Mutations in a minibinder designed against an Omnitrophica hydrolase

The target was a hydrolase from an Omnitrophica bacterium.

Target sequence: MLRDRRKSRIIAEREDSAFVIVDFQEKLIPHIPNADSIRKNLSRIARAAGILRVPLLVTEQYPRGLGKTDPEIERAVGNVQCIEKISFSCFGEPKFLGRLKGMNVQTLLLGGIETHICIAQTALHALLAGYQVHVLVDAVGSREPAATKTALNRIKEAGGIVSTTEMALYELMGKAGSPEFKEIQALLAE

Starting binder sequence: DDDDDEEIIEKLKNMSPSQHEFLFKLVAITNPDLSPEEIDELLEQFMEAAEQGDYERALEVLDQAA

Predicted complex (target, then binder):
Amino acid sequence: MLRDRRKSRIIAEREDSAFVIVDFQEKLIPHIPNADSIRKNLSRIARAAGILRVPLLVTEQYPRGLGKTDPEIERAVGNVQCIEKISFSCFGEPKFLGRLKGMNVQTLLLGGIETHICIAQTALHALLAGYQVHVLVDAVGSREPAATKTALNRIKEAGGIVSTTEMALYELMGKAGSPEFKEIQALLAE
Amino acid sequence: DDDDDEEIIEKLKNMSPSQHEFLFKLVAITNPDLSPEEIDELLEQFMEAAEQGDYERALEVLDQAA
Repeated sequence: MLRDRRKSRIIAEREDSAFVIVDFQEKLIPHIPNADSIRKNLSRIARAAGILRVPLLVTEQYPRGLGKTDPEIERAVGNVQCIEKISFSCFGEPKFLGRLKGMNVQTLLLGGIETHICIAQTALHALLAGYQVHVLVDAVGSREPAATKTALNRIKEAGGIVSTTEMALYELMGKAGSPEFKEIQALLAE
Repeated sequence: DDDDDEEIIEKLKNMSPSQHEFLFKLVAITNPDLSPEEIDELLEQFMEAAEQGDYERALEVLDQAA
């Protein structure tokens, strides 16, 4: 059942996880107090996805009005094609659902903005759909910090996991001896 | 672009009035050139257009707010 699958996904596993970078866009960023910290961790996430060969999804909300994904993140994600949406939840966009199904994963690792809008709705819909969710608190933010706190509490109460970028990357590696360990360590030291 | 407009319009049709209002406010708050009074005016126009099913007009208003 859905509940049992989420129990088995308390630790993020490389073979079963995808990263999702939500709406980190030019016109939204100036309104997010911790945007510099988010950018740093999203860059780490995007680069780590390549090193670990973990699938990556990137979304933009109404980009003709709100701008494109931050240039640093756009470069870091490389050939990953952005999914444009009008819905707040990524699950409201058929292109997102189609690409997610093709990845055959059960765990989503979320970063982006805003925590209380697109992140929260995506996380809650993902949990309802039977996915496990790890929200990377050092890679999310809102215009008002209190909104982030409330959103994280709602996600946690619904069965999601509140984590960090470093926690997620170490879980995906599993051990220090992996071939990718030094590369990931270098990303985290930057 | 007319193809982009048609795709966005189709997605707007699938949103509730509360989702329309929230989308508009999200867009408008990023625009430093709009006063609170201007935002209220454009919101009213956007919501009226969407209520009437005039999504071409609704998109025009949304673009103005951006």

All structures, and the effect of every sequence change on the interface, were predicted by computation rather than measured.

Design 1 changed binder Ile8 to Tyr and Leu23 to Val. Its predicted interaction with the target suffered greatly relative to the starting binder, which served as the reference. Ile8, in helix 1, had rested against target Arg64 and Ile86, and Leu23, in helix 2, against target Phe88. The variant could not be placed reliably, so the costs of enlarging one hydrophobic side chain and shortening the other remained unresolved.

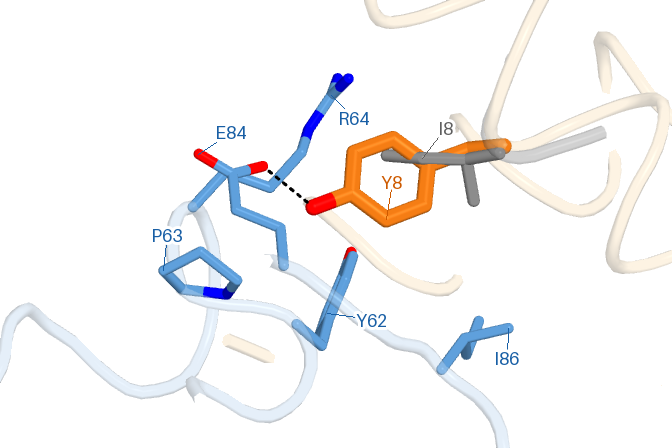
Binder Ile8 to Tyr, with the old side chain in gray, the new one in orange, and target residues including Tyr62, Arg64 and Ile86 in blue. Throughout, dashed lines are the polar contacts of just the one model drawn; a bond that most other predictions lack is treated as absent in the text.

Design 2, with Asp1 to Tyr and Asp63 to Arg, was predicted to bind worse than the reference. Asp1 had only grazed target Arg64, whereas Asp63, in helix 4, had formed a salt bridge with it and hydrogen bonded to target Tyr62. No dependable pose emerged, but repulsion between the two arginines was a plausible cause.

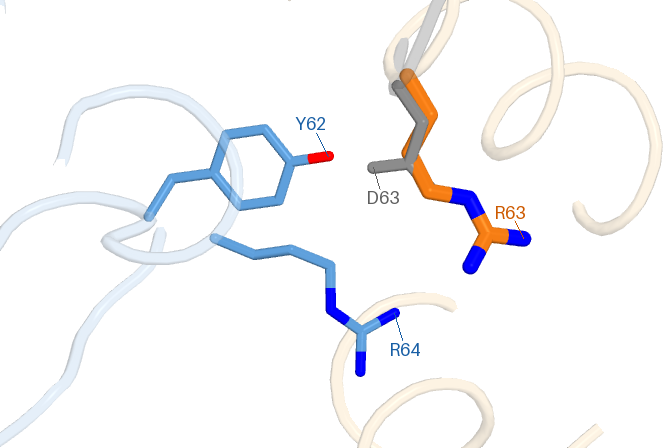
Binder Asp63 to Arg, with target Tyr62 and Arg64.

When design 3 changed Ile8 to Phe and Leu62 to Asn, predicted affinity fell sharply. Binder Leu62, in helix 4, had lain against target Tyr62, a ring that a polar amide would probably cover less well. The new contacts were uncertain, and aromatic bulk at binder position 8 may also have contributed.

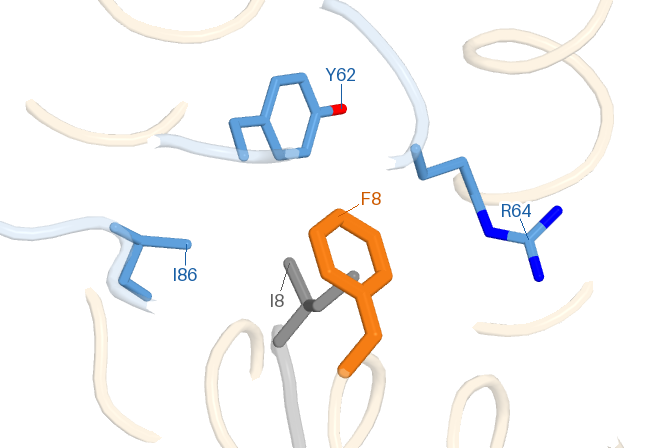
Binder Ile8 to Phe, with target Tyr62, Arg64 and Ile86.

Design 4 combined Ile29 to Glu with Leu62 to Tyr, and the modelled interaction suffered. Ile29, in helix 2, had lightly brushed target His31 and Arg143. Glutamate might have paired with that arginine, but the complex was too uncertain to show this, or to show whether the larger side chain at binder position 62 fitted.

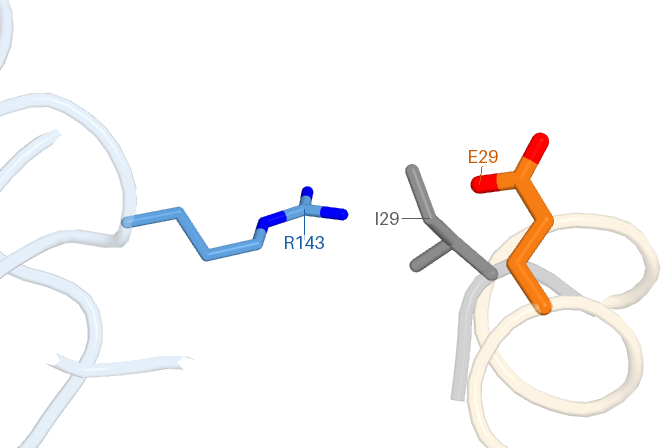
Binder Ile29 to Glu, with target Arg143.

Design 5 carried Ile8 to Asp, Leu23 to Arg and Asp63 to Trp, and was expected to bind far worse than the reference. It had no well-defined binding mode. Charges replaced side chains that had covered hydrophobic target Ile86 and Phe88, and target Arg64 lost an acidic partner. Any of these could have been costly.

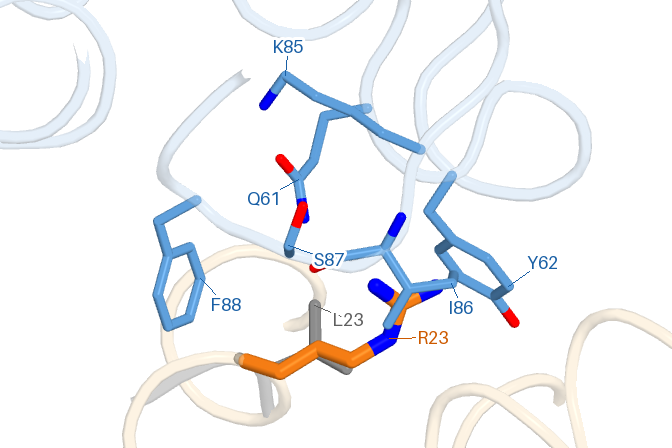
Binder Leu23 to Arg, superimposed on the reference pose, with target residues including Tyr62, Ile86 and Phe88.

With Phe22 to Met and Ala66 to Thr, in design 6, predicted affinity was roughly preserved. Met22, in helix 2, kept the contact with target Phe88 but not Ile117, while Thr66 met target Gly65 as the terminal alanine had. Binder Leu12 and Leu23 gained contact with target Ile86, Met15 and Leu23 left target Phe88, and Asp63 lost its backbone hydrogen bond with target Tyr62. These shifts may have offset one another, and neither mutation was retained.

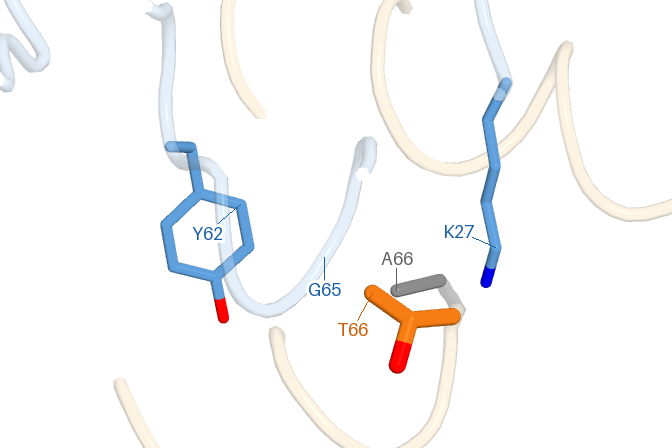
Binder Ala66 to Thr, with target Lys27, Tyr62 and Gly65.

Design 7 introduced Leu59 to Glu and Leu62 to Pro, and the computed interaction deteriorated severely. These helix 4 leucines had leaned on target Arg64 and Tyr62, respectively. No trustworthy pose was obtained, but proline lacks the backbone NH that helices rely on and may have distorted the segment carrying binder Asp63.

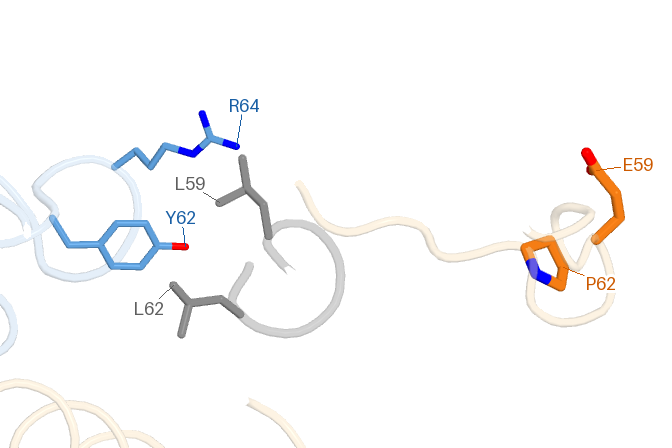
Binder Leu59 to Glu and Leu62 to Pro, superimposed on the reference pose, with target Tyr62 and Arg64.

Design 8, with Lys11 to Gln and Phe22 to Trp, was predicted to bind about as well as the reference. In helix 1, Gln11 stayed against target Ile86 and exchanged a salt bridge with target Glu93 for a possibly compensating hydrogen bond to the Ile86 backbone. Trp22 touched target Phe88 but not Ile117, again suggesting that the latter contact was dispensable at this position. The reference was unchanged.

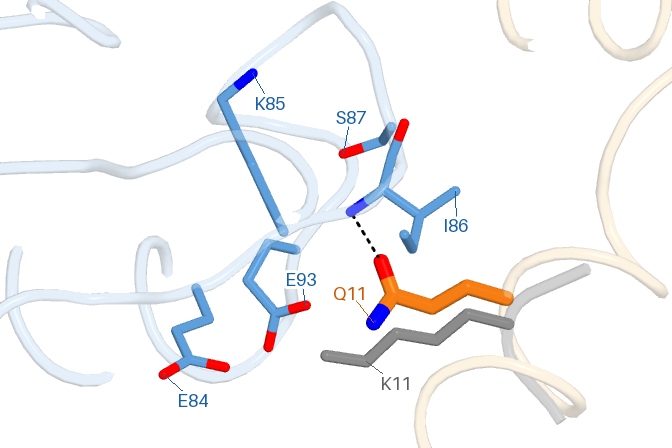
Binder Lys11 to Gln, with target residues including Ile86 and Glu93.

When design 9 changed Met15 to Tyr and Ala66 to Val, expected affinity declined. Met15, in a loop, had contacted target Ile86 and Phe88, and Ala66 target Gly65. The variant's placement was unclear. Because threonine, similar in shape to valine, had been tolerated at binder position 66, the rigid tyrosine ring was the likelier cause.

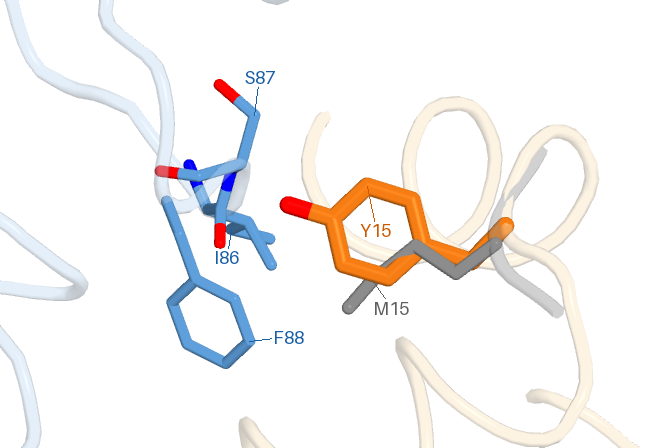
Binder Met15 to Tyr, with target Ile86, Ser87 and Phe88.

Design 10 paired Phe22 to Leu with Leu23 to Tyr, and the predicted interaction weakened. Both original residues had touched target Phe88, with Phe22 also reaching target Ile117, but the new contacts could not be assigned. Binder position 22 had accepted other hydrophobic residues, which pointed tentatively to a poor fit of Tyr23.

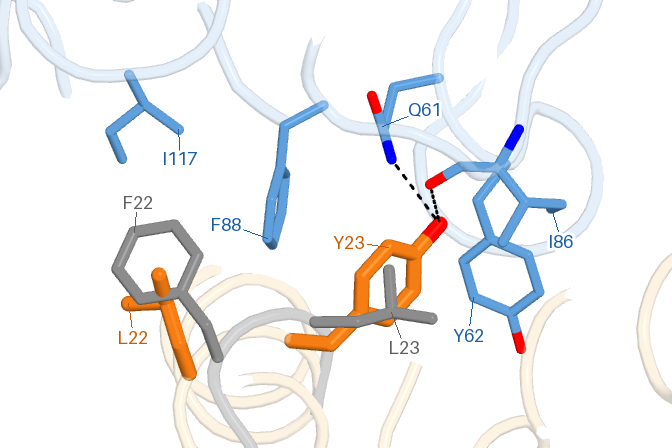
Binder Phe22 to Leu and Leu23 to Tyr, with target residues including Ile86, Phe88 and Ile117.

Design 11, with Leu26 to Phe and Ile29 to Ser, was predicted to bind far better than the reference. Leu26, in helix 2, had contacted only target Leu28, whereas Phe26 also reached target Leu66, Phe88 and Ile117, apparently filling a hydrophobic recess. Ser29 replaced a glancing contact with a hydrogen bond to target Arg143, so either mutation could have contributed.

Elsewhere, binder Leu12 and Leu23 settled against target Ile86, and Thr30 gained a backbone hydrogen bond with target His31. Binder Met15 and Gln19 left target Phe88, and Phe22 left target Ile117. This design became the reference.

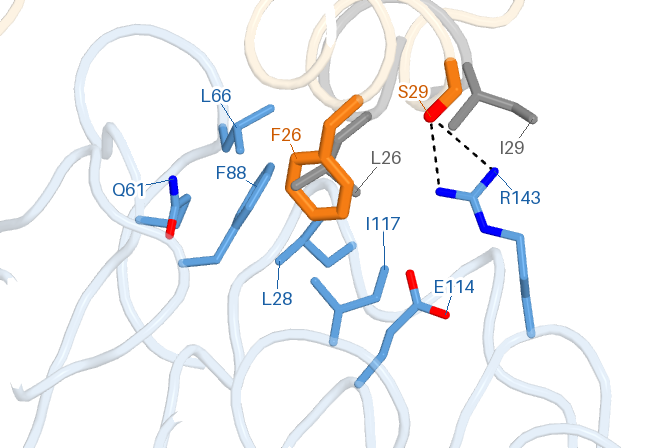
Binder Leu26 to Phe and Ile29 to Ser, with target residues including Leu28, Leu66, Phe88, Ile117 and Arg143.

With Met15 to Gln and Phe22 to Ala, in design 12, predicted affinity climbed. Gln15 still lay against target Ile86 and Ala22 against target Phe88, so the contacts did not explain the gain. A large side chain at binder position 22 may have been redundant with Phe26 one helical turn away. Both mutations were carried into the new reference.

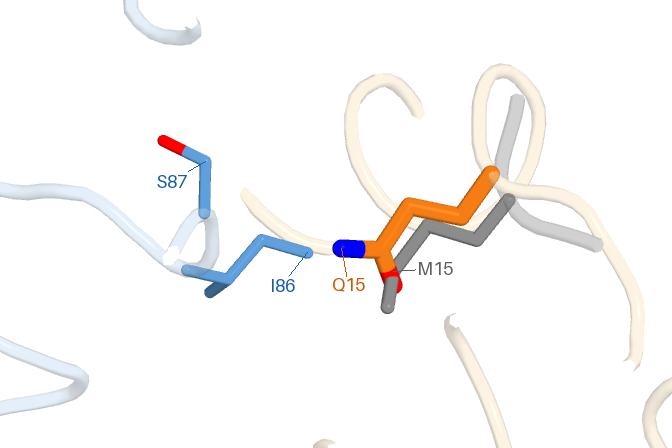
Binder Met15 to Gln, with target Ile86 and Ser87.

Design 13 changed Phe26 to Gln, Val27 to Ile and Asp63 to Glu, and the modelled interaction suffered heavily. Gln26 hydrogen bonded to target Gln61 and still touched target Phe88, but gave up target Leu28, Leu66 and Ile117. Ile27 kept valine's contacts with target Tyr62 and Leu66. The longer Glu63 preserved the salt bridge to target Arg64 but not the hydrogen bonds to Tyr62, and binder Asp4 and Leu59 disengaged from that arginine. Binder positions 26 and 63 were thus the likelier sources of the loss.

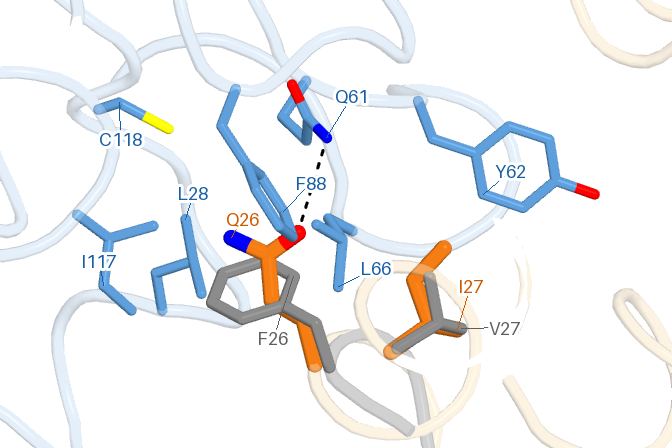
Binder Phe26 to Gln and Val27 to Ile, with target residues including Gln61, Tyr62, Leu66 and Phe88.

Design 14, with Leu12 to Trp and Asp63 to Phe, was computed to bind far worse than the reference. Despite its size, Trp12 scarcely reached target Ile86, which leucine had covered. Phe63 lay against target Arg64 and Gly65 without aspartate's salt bridge or hydrogen bonds, and binder Asp4, Ile8 and Leu59 all lost contact with that arginine. Nonpolar contact appeared a poor substitute for this polar network.

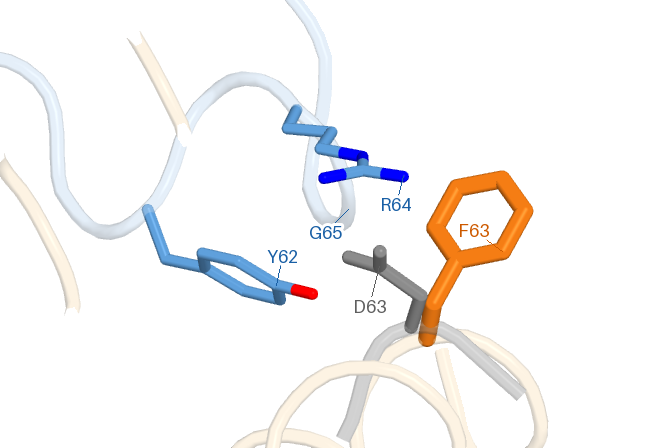
Binder Asp63 to Phe, with target Tyr62, Arg64 and Gly65.

When design 15 changed Lys11 to Gln, Phe26 to Met and Ser29 to Ile, predicted affinity dropped steeply. Met26 retained target Leu66, Phe88 and Ile117 but lost Leu28, and Ile29 touched target Arg143 without hydrogen bonding. Gln11 again traded its salt bridge for bonds to the target backbone, while binder Leu12, Gln15 and Leu23 stopped packing against target Ile86. As Gln11 had been tolerated in design 8, losing the ring, the hydroxyl or both probably mattered more.

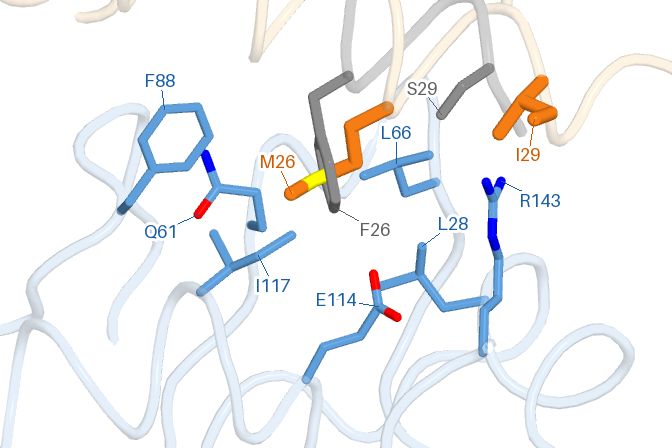
Binder Phe26 to Met and Ser29 to Ile, with target residues including Leu28, Phe88 and Arg143.

Design 16 combined Asp4 to Glu, His20 to Asn and Thr30 to Phe, and the predicted interaction benefited. Thr30, in helix 2, had touched target Leu66 and made a backbone hydrogen bond with target His31. Phe30 instead spread across target Leu28, His31, Leu66 and Arg143, taking over Leu28 from binder Phe26. Glu4, like aspartate, paired with target Arg64 while lying near the like-charged target Glu84. Neither His20 nor Asn20 made a persistent contact, and binder Ile8 gained one with target Tyr62. The added ring was the most plausible cause, although it was not tested alone. All three mutations entered the reference.

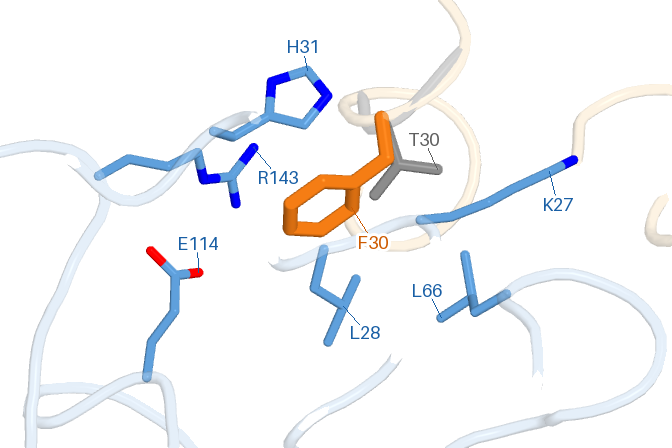
Binder Thr30 to Phe, with target residues including Leu28, His31, Leu66 and Arg143.

Design 17, with Leu12 to Gly and Asp63 to Ser, was expected to bind far worse than the reference, and its position on the target was unresolved. Glycine removed the side chain that had met target Ile86 and may have loosened helix 1, while neutral serine could not form a salt bridge with target Arg64.

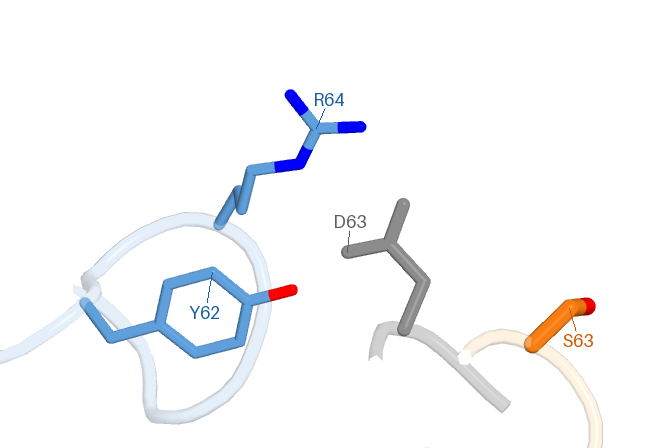
Binder Asp63 to Ser, superimposed on the reference pose, with target Tyr62 and Arg64.

Design 16 was the best overall, with a confidently modelled interface and far better predicted binding than the starting binder. It carried Asp4 to Glu, Met15 to Gln, His20 to Asn, Phe22 to Ala, Leu26 to Phe, Ile29 to Ser and Thr30 to Phe.

Final binder sequence: DDDEDEEIIEKLKNQSPSQNEALFKFVASFNPDLSPEEIDELLEQFMEAAEQGDYERALEVLDQAA

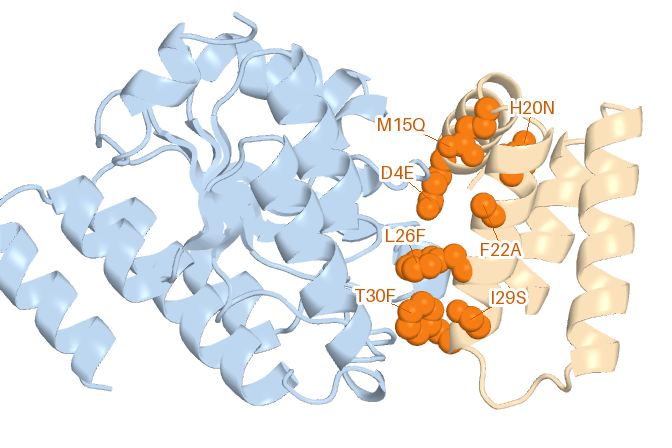
The whole final complex, with the target in pale blue, the binder in pale orange and side chains that differ from the start as orange spheres.

Because mutations were always made together, preferences at single positions remained inferences. On binder helix 2, the predictions favored phenylalanines at positions 26 and 30, together covering target Leu28, Leu66, Phe88 and Ile117, and a small hydrogen-bonding serine at 29 facing target Arg143. On helix 4, they favored aspartate at 63, which engaged both target Tyr62 and Arg64. Aliphatic binder residues at 8, 27, 59 and 62 surrounded that target pair, and leucines at 12 and 23 covered target Ile86. Charged residues on helix 1 added salt bridges to target Arg64, Glu93 and Lys95, although the one to Glu93 appeared replaceable. Alanine sufficed at binder position 22, and glutamine at 15.

The predictions disfavored every design that replaced binder Asp63, even with glutamate, or that altered Ile8, Leu12, Leu23 or Leu62. They also disfavored those that exchanged binder Phe26 for a polar or flexible side chain, placed tyrosine at 15, or put proline in helix 4. Added aromatic bulk accompanied predicted gains only at binder positions 26 and 30, facing the target's hydrophobic patch.